Reading a nanobody interface on a halobacterial macro domain

One arginine stands out at this site, a positive charge on a helix among a crowd of aspartates and glutamates. The surface belongs to a macro domain-containing protein from Halobacteria, and the binder is a nanobody of 120 residues. The structures are models, and whether a change helps or hurts binding comes from computation, with no experiment to confirm it.

Target sequence: MEFTVVRGDIAAQSADALVNAAGTSLRMGSGVAGALRRGGGPELNEAAMAKGPVELGDVAVTDAFDLDADVVIHAAAMPHYGDGQATAESIRDATRNALEAADDRGCESLVVPALGCGVAGFDLEDGARIICETIRTFDPASLREVRFVAYDDDEFDTVSRVATETA

Starting nanobody: QVQLQESGGGLVQPGGSLRLSCAASGSISSFNKMGWYRQAPGKQREQVATIFRNGFLLYADSVKGRFTISRDNAKNTVYLQMNSLKPEDTAVYYCNARSRGFLGPSISSWGQGTQVTVSS

Modelled complex:
């Protein structure tokens, strides 16, 4: 399974599955979720909320609507707004469950953001290490490619370094 | 481009059943997913039921337990069995198929739609 780090907007990625950085309510607010909501159209947030709430670390799957993907995998690495922060375990579980959900659906490509590392979130370097280690230890049935998408240059530099260190 | 043709729509009473068919002009085994969307007048299109290449299923919560998607690869056809129909199921139902090369852009094909009307 190929693993790469890319810099860009997750909503502009082409893949079988895109991972949303969600909280347990699955309401698509800002950051990664906001970008995906804008790119997928108004039905995407409705579909996501209809599947929530979920437990911390769990995922839910929706159609991708206007995004260039088959599905969006909503990975709840964070508790609902105001209820605390992502933990090492919630990030690991959300990442593993997202990989499994894509693999179970026969996806060959997956795009993953820095789960749980948004506003008031888990430390980016530590979170990226958990995400990279989880991806590199995953035993795929169908997945051939995973891209870790970094939003800006600072995130890209950190994630790229961590991805090299965990190789 | 693969052409998709829906059939099986019509008028049915609440609680009734219909079976929609979507016949493809070519092999359906190569699509990443196939499925059904619906749109009622003045409303947004919603995803109803999807079958993935490997047989996994995705249903809208509003139809779960009442609708069943299936496929017949030998006939290049996808079906939607709709049971316990309600007035809110009234819509035009569209078949959709999506394919993607490993790293290429996706190609989406749509049928012309079939009307389902649930009314007493």
């Amino acid at each position: 399974m190929e693993f790469t780090v890319v810099r860009g907007d997750i909503a502009a990625q082409s893949a079988d599955a895109l991972v949303n950085a969600a909280g347990t309510s699955l309401r698509m607010g800002s950051g990664v979720a906001g970008a995906l909501r804008r790119g997928g159209g108004p039905e995407l947030n409705e579909a996501a909320m209809a599947k929530g709430p979920v437990e911390l670390g769990d995922v839910a799957v929706t159609d991708a609507f206007d995004l260039d993907a088959d599905v969006v995998i909503h990975a709840a690495a964070m508790p609902h707004y105001g209820d605390g922060q992502a933990t090492a375990e919630s990030i690991r579980d959300a990442t593993r469950n997202a990989l499994e959900a894509a693999d179970d659906r026969g996806c060959e490509s997956l795009v993953v953001p820095a789960l749980g590392c948004g506003v008031a979130g888990f430390d980016l370097e530590d979170g990226a290490r958990i995400i990279c280690e989880t991806i590199r230890t995953f035993d795929p049935a169908s997945l051939r490619e995973v891209r870790f998408v970094a939003y800006d240059d600072d995130e890209f530099d950190t994630v790229s370094r961590v991805a090299t260190e965990t190789a | 481009q693969v052409q998709l043709q829906e059939s099986g729509g019509g008028l049915v009473q609440p609680g009734g059943s219909l079976r929609l068919s979507c016949a493809a002009s070519g092999s359906i085994s190569s699509f990443n997913k196939m499925g059904w969307y619906r749109q009622a007048p003045g409303k947004q299109r919603e995803q109803v039921a999807t079958i993935f290449r490997n047989g996994f299923l995705l249903y809208a919560d509003s139809v779960k337990g009442r609708f069943t998607i299936s496929r017949d690869n030998a006939k290049n056809t996808v079906y939607l069995q709709m049971n316990s129909l309600k007035p809110e199921d009234t819509a035009v139902y569209y078949c959709n198929a999506r394919s993607r090369g490993f790293l290429g852009p996706s190609i989406s094909s749509w049928g012309q739609g079939t009307q389902v009307t649930v009314s007493s």

Residues are numbered sequentially along each chain, without an antibody numbering scheme. Each mutant is made from, and compared with, the current lead, which at first is the starting nanobody.

1. What does N54G do in CDR2, where the binder's asparagine hydrogen-bonds to the backbone of target D104 and rests against target R105? The mutant is expected to be a weaker binder and is set aside. Glycine makes no lasting contact, and the binder's R98 also loses its hydrogen bond to the backbone of target L67. The asparagine side chain probably helps anchor this loop to the end of the target's helix.

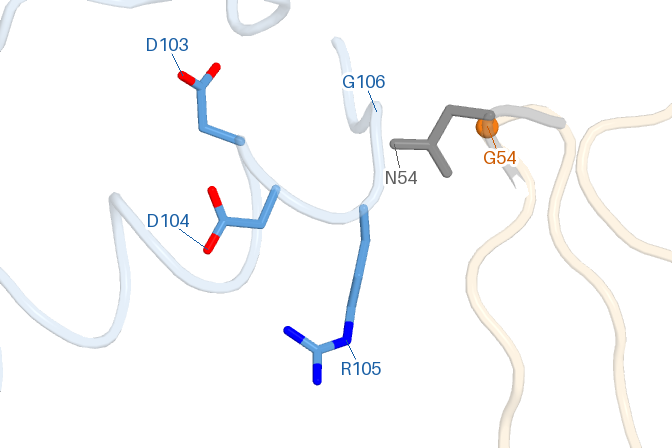
N54G near target D103, D104, R105 and G106, with the old side chain in gray, the new one in orange and target residues in blue. Throughout, dashed lines are the polar contacts of just the one model drawn; only those that persist from model to model count as bonds in the text.

2. How about F52Y/S106Q, given that the binder's F52 in CDR2 lies against target V71 and its S106 in CDR3 hydrogen-bonds to target D68? This pair underperforms badly in silico, and the lead stays. The model finds no reliable placement for the nanobody, so there are no new contacts to read and neither replacement can be blamed alone.

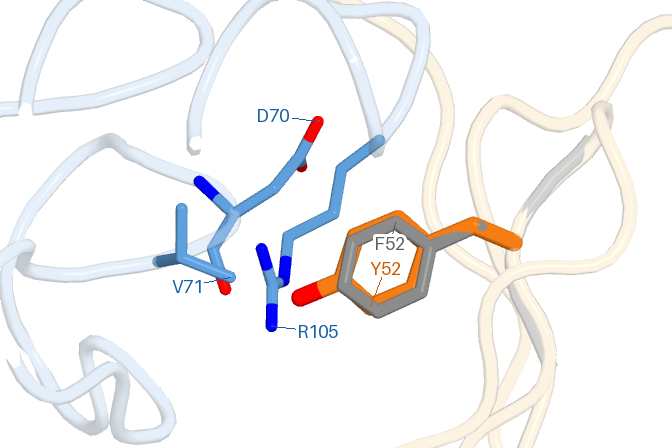
F52Y, superimposed on the lead's pose, with target D70, V71 and R105.

3. Does G104Q matter, when this glycine in the binder's CDR3 has no regular contact with the target? The replacement is computed to be favorable and becomes the current lead. Glutamine stays clear of the target too, but the binder's framework R45 gains salt bridges to target E43 and D66, and its R98 gains a hydrogen bond to the backbone of target A69. The effect looks indirect, perhaps because removing a flexible glycine changes how the loop settles.

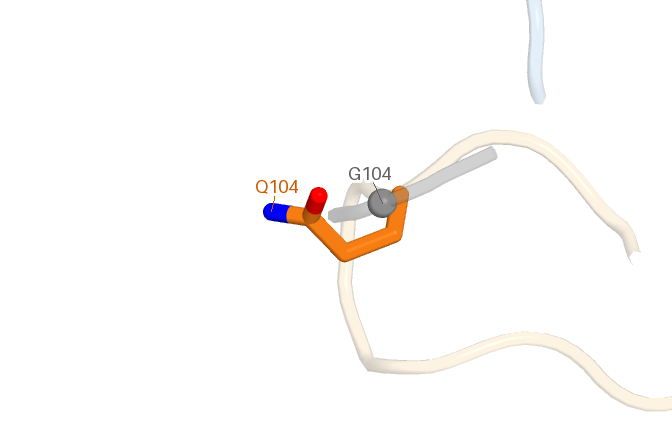
G104Q, with no target residue near enough to be drawn.

4. What follows from L58E/R98K/S106K? In the binder, L58 of CDR2 touches target T62, R98 of CDR3 hydrogen-bonds to the backbone of target F65, L67 and A69, and S106 bonds to target D68. The mutant is a better predicted binder, and all three replacements are carried forward. The pose shifts, and E58 forms a salt bridge with target R105. K98 keeps the bonds to F65 and A69, while K106 pairs with target D16 and D70, lies against A69 and D70, and holds D68 through its backbone. Matching charges at both ends of the site is a plausible reason, although no one replacement can take the credit.

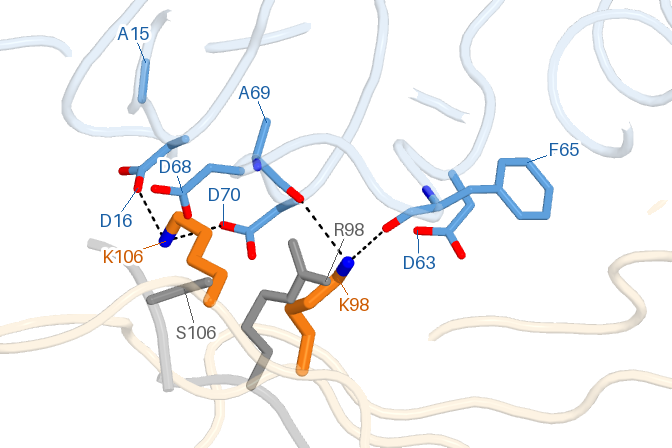
R98K/S106K among target A15, D16, D63, F65, D68, A69 and D70.

5. Where does K33N/F56Q take us? The binder's K33 in CDR1 makes a salt bridge to target D63 and both touches target D70 and bonds to its backbone, while F56 in CDR2 covers target D104 and R105. The mutant is expected to be a much weaker binder, so it is dropped. N33 only grazes D70, and Q56 hardly reaches D104 or R105. Two polar amides seem to supply too little packing, though their separate effects are unknown.

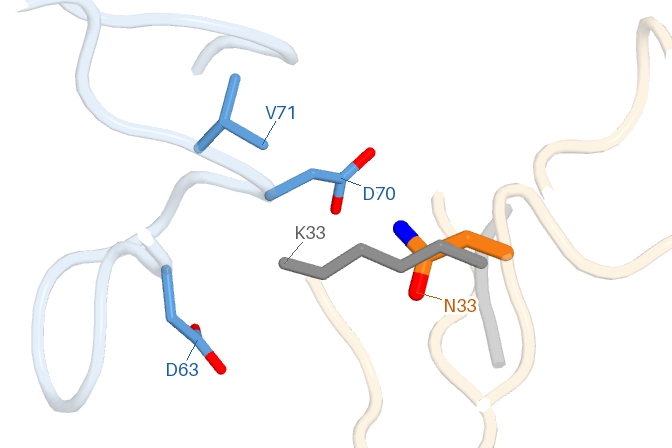
K33N beside target D63, D70 and V71.

6. And N54Y/F56L, where the binder's N54 bonds to the backbone of target D104 and touches target G106, and its F56 lies over D104 and R105? The pair is computed to be strongly unfavorable, leaving the lead unchanged. Y54 rests on target G106 and S142 but lacks the hydrogen bond, and L56 reaches only R105. Both positions thus let go of D104, a likely cost that the tyrosine's bulk does not appear to repay.

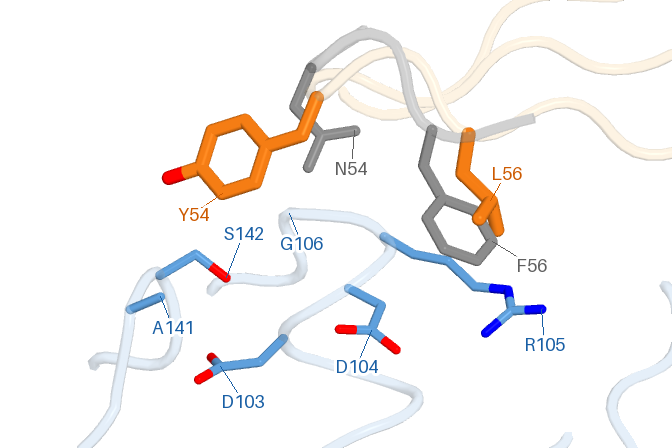
N54Y/F56L with target D103, D104, R105, G106, A141 and S142.

7. What happens with K33L/M34V in CDR1, where the binder's K33 engages target D63 and D70, and M34 has no steady partner on the target? The mutant outperforms the current lead in silico and takes its place. L33 gives up the salt bridge and the hydrogen bond but still packs against D70, and V34 makes no lasting contact. Meanwhile the binder's R100 gains contacts with target A15 and D16, including the salt bridge to D16 that K106 loses. Position 33 can evidently do without a charge, and nonpolar packing may be what counts, although V34 could contribute from within the fold.

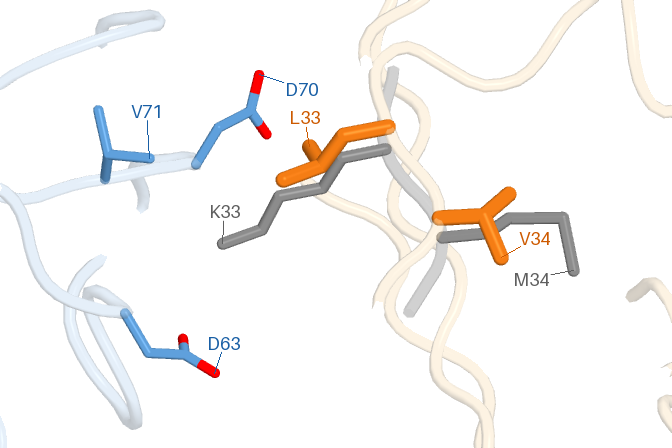
K33L/M34V near target D63, D70 and V71.

8. How does F52Y/S99Y fare, with the binder's F52 now against target V71 and R105, and S99 in CDR3 making no regular contact? It is expected to be a stronger binder and becomes the current lead. Y52 keeps both partners, Y99 stays off the target, and the binder's R100 loses its contacts with A15 and D16. These contacts do not explain the gain. Tyrosine is clearly tolerated at 52 here, so the earlier result with F52Y may reflect S106Q or the different background.

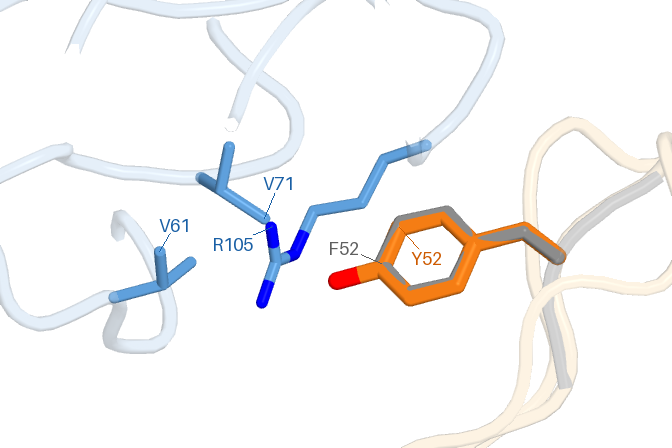
F52Y with target V61, V71 and R105.

9. What about Y52R/N54K, which exchanges the binder's ring on target V71 and R105 and its hydrogen bond to the target D104 backbone for two positive side chains? The mutant is a far poorer predicted binder and is not kept. No dependable pose emerges. The target is acidic overall, but these charges would sit near its R105, so repulsion may add to the loss of the ring and the bond.

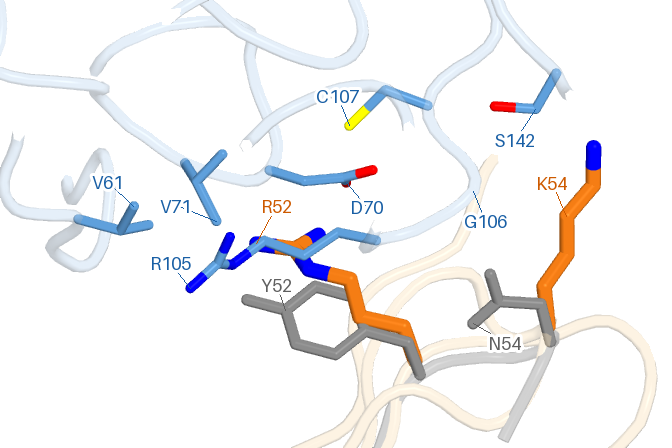
Y52R/N54K, superimposed on the lead's pose, with target V61, D70, V71, R105, G106, C107 and S142.

10. What is the effect of E58M/K106G, when the binder's E58 pairs with target R105 and its K106 holds target D68 through the backbone? The change is computed to be unfavorable, and the lead stands. M58 finds no steady partner, while G106 keeps the backbone bond. The binder's R100 gains salt bridges to target D16 and D70, but L33 slips off D70. Losing the charge pair with R105 is a likely cost, though glycine may also loosen CDR3.

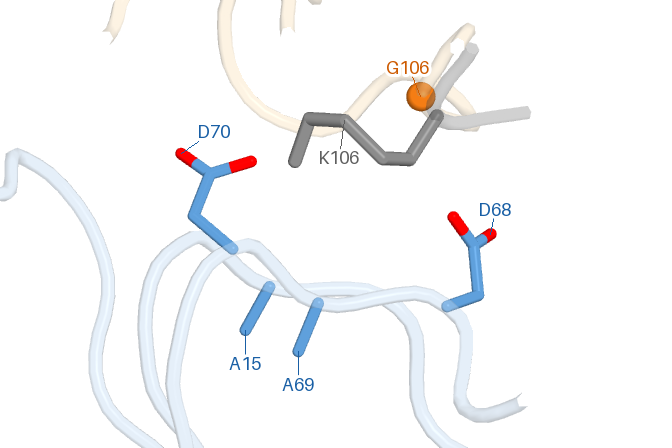
K106G beside target A15, D68, A69 and D70.

11. What does Y52T alone do to the binder's contact with target V71 and R105? It underperforms by a wide margin in silico and is discarded. Threonine touches R105 and even hydrogen-bonds to its backbone, but V71 is left uncovered and the binder's L33 loses target D70. The new bond apparently cannot substitute for the reach of a ring.

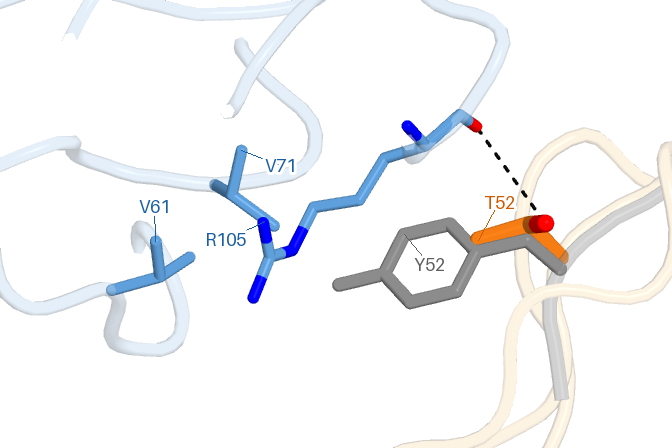
Y52T with target V61, V71 and R105.

12. And Y52I, which puts a branched hydrocarbon where the binder's tyrosine spans target V71 and R105? This too is expected to be a much weaker binder, so tyrosine stays. I52 touches only R105, which the binder's N54 now also contacts, and L33 again leaves target D70. Hydrophobicity alone seems insufficient without the size and flat shape of an aromatic side chain.

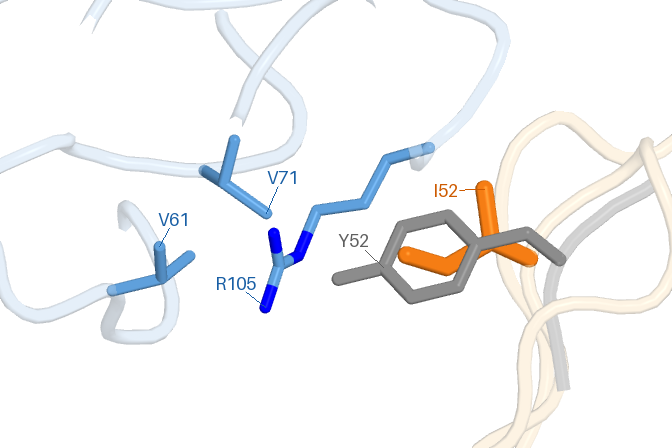
Y52I with target V61, V71 and R105.

13. How does N32D/Y52M compare, given that the binder's N32 in CDR1 touches and hydrogen-bonds to target D70, and Y52 rests on V71 and R105? It is computed to be highly unfavorable and goes no further. D32 puts a negative charge next to D70, M52 misses V71, and the binder's L33 and K98 both lose their packing on D70. Repulsion and the missing ring could each account for this.

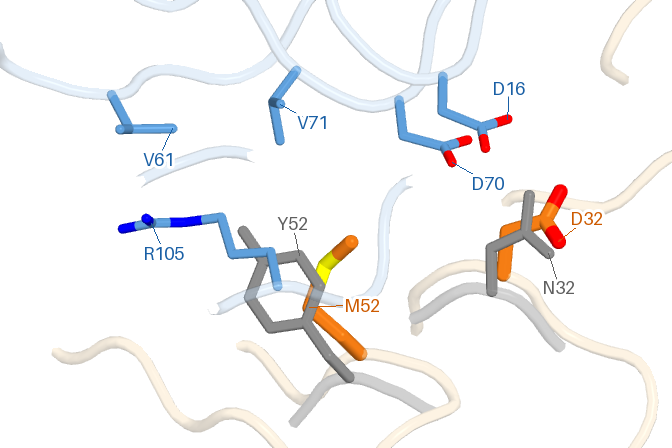
N32D/Y52M with target D16, V61, D70, V71 and R105.

14. What comes of N32L/Y52S/N54L, which alters the binder's contacts with target D70, with V71 and R105, and with the D104 backbone, respectively? The result is a much poorer predicted binder, and the lead is retained. The model cannot place it with confidence. Leucine side chains cannot make the asparagines' hydrogen bonds and serine is far smaller than tyrosine, so several anchors probably go at once.

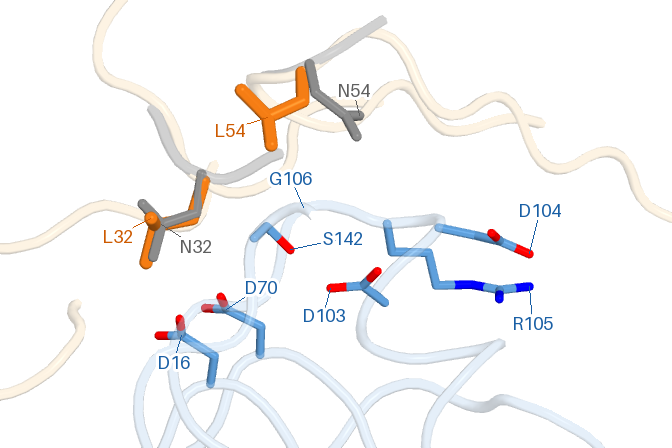
N32L/N54L, superimposed on the lead's pose, with target D16, D70, D103, D104, R105, G106 and S142.

15. What of F56E/R100I/K106N, where the binder's F56 covers target D104 and R105, R100 makes a salt bridge to target D68, and K106 bonds to D68 through its backbone? The mutant falls far behind, underperforming in silico, and is not adopted. Its pose is too uncertain to interpret. It would bring an acid near D104 and remove two positive charges from beside the acidic loop, and either could plausibly hurt.

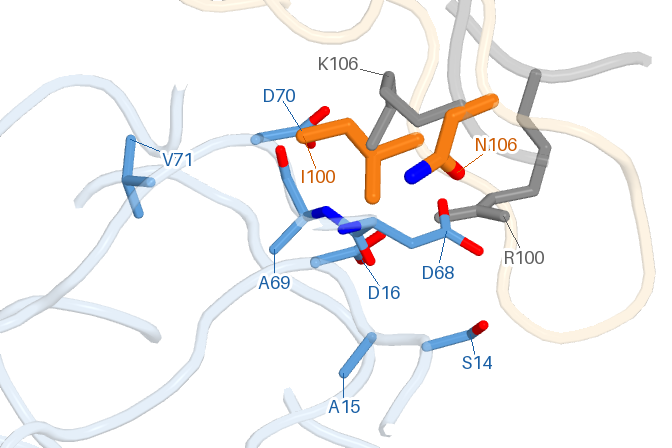
R100I/K106N, superimposed on the lead's pose, with target S14, A15, D16, D68, A69, D70 and V71.

The best design is therefore mutant 8, which carries K33L/M34V/F52Y/L58E/R98K/S99Y/G104Q/S106K. It is expected to be a much stronger binder than the starting nanobody, and its interface is modelled with confidence.

Final nanobody: QVQLQESGGGLVQPGGSLRLSCAASGSISSFNLVGWYRQAPGKQREQVATIYRNGFLEYADSVKGRFTISRDNAKNTVYLQMNSLKPEDTAVYYCNAKYRGFLQPKISSWGQGTQVTVSS

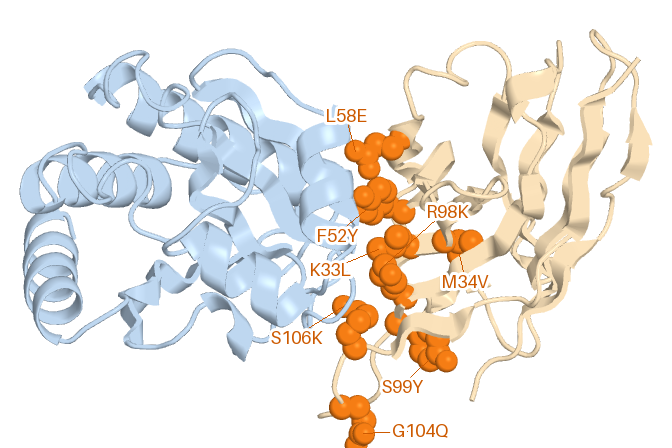
The final complex, with the target in pale blue, the binder in pale orange and side chains that differ from the start as orange spheres.

What, then, does this target want? Around its V71, D104 and R105, the predictions favor a CDR2 with an aromatic ring at 52, asparagine at 54 for the backbone hydrogen bond, phenylalanine at 56 and glutamate at 58 to pair with R105. Along its acidic D63, D68 and D70, they favor a neutral hydrogen-bonding N32, a side chain that packs at 33, such as leucine, and the basic K98, R100 and K106, the last bonding through its backbone. The binder's framework adds Y37 on target D63, Q44 on target E46 and R45 on target E43.

The predictions disfavor non-aromatic residues at 52 and glycine at 54. With less certainty, because these replacements come in combinations, they also disfavor other departures from N54 and F56, an acid beside target D70, positive charges beside target R105, and stripping basic residues from CDR3.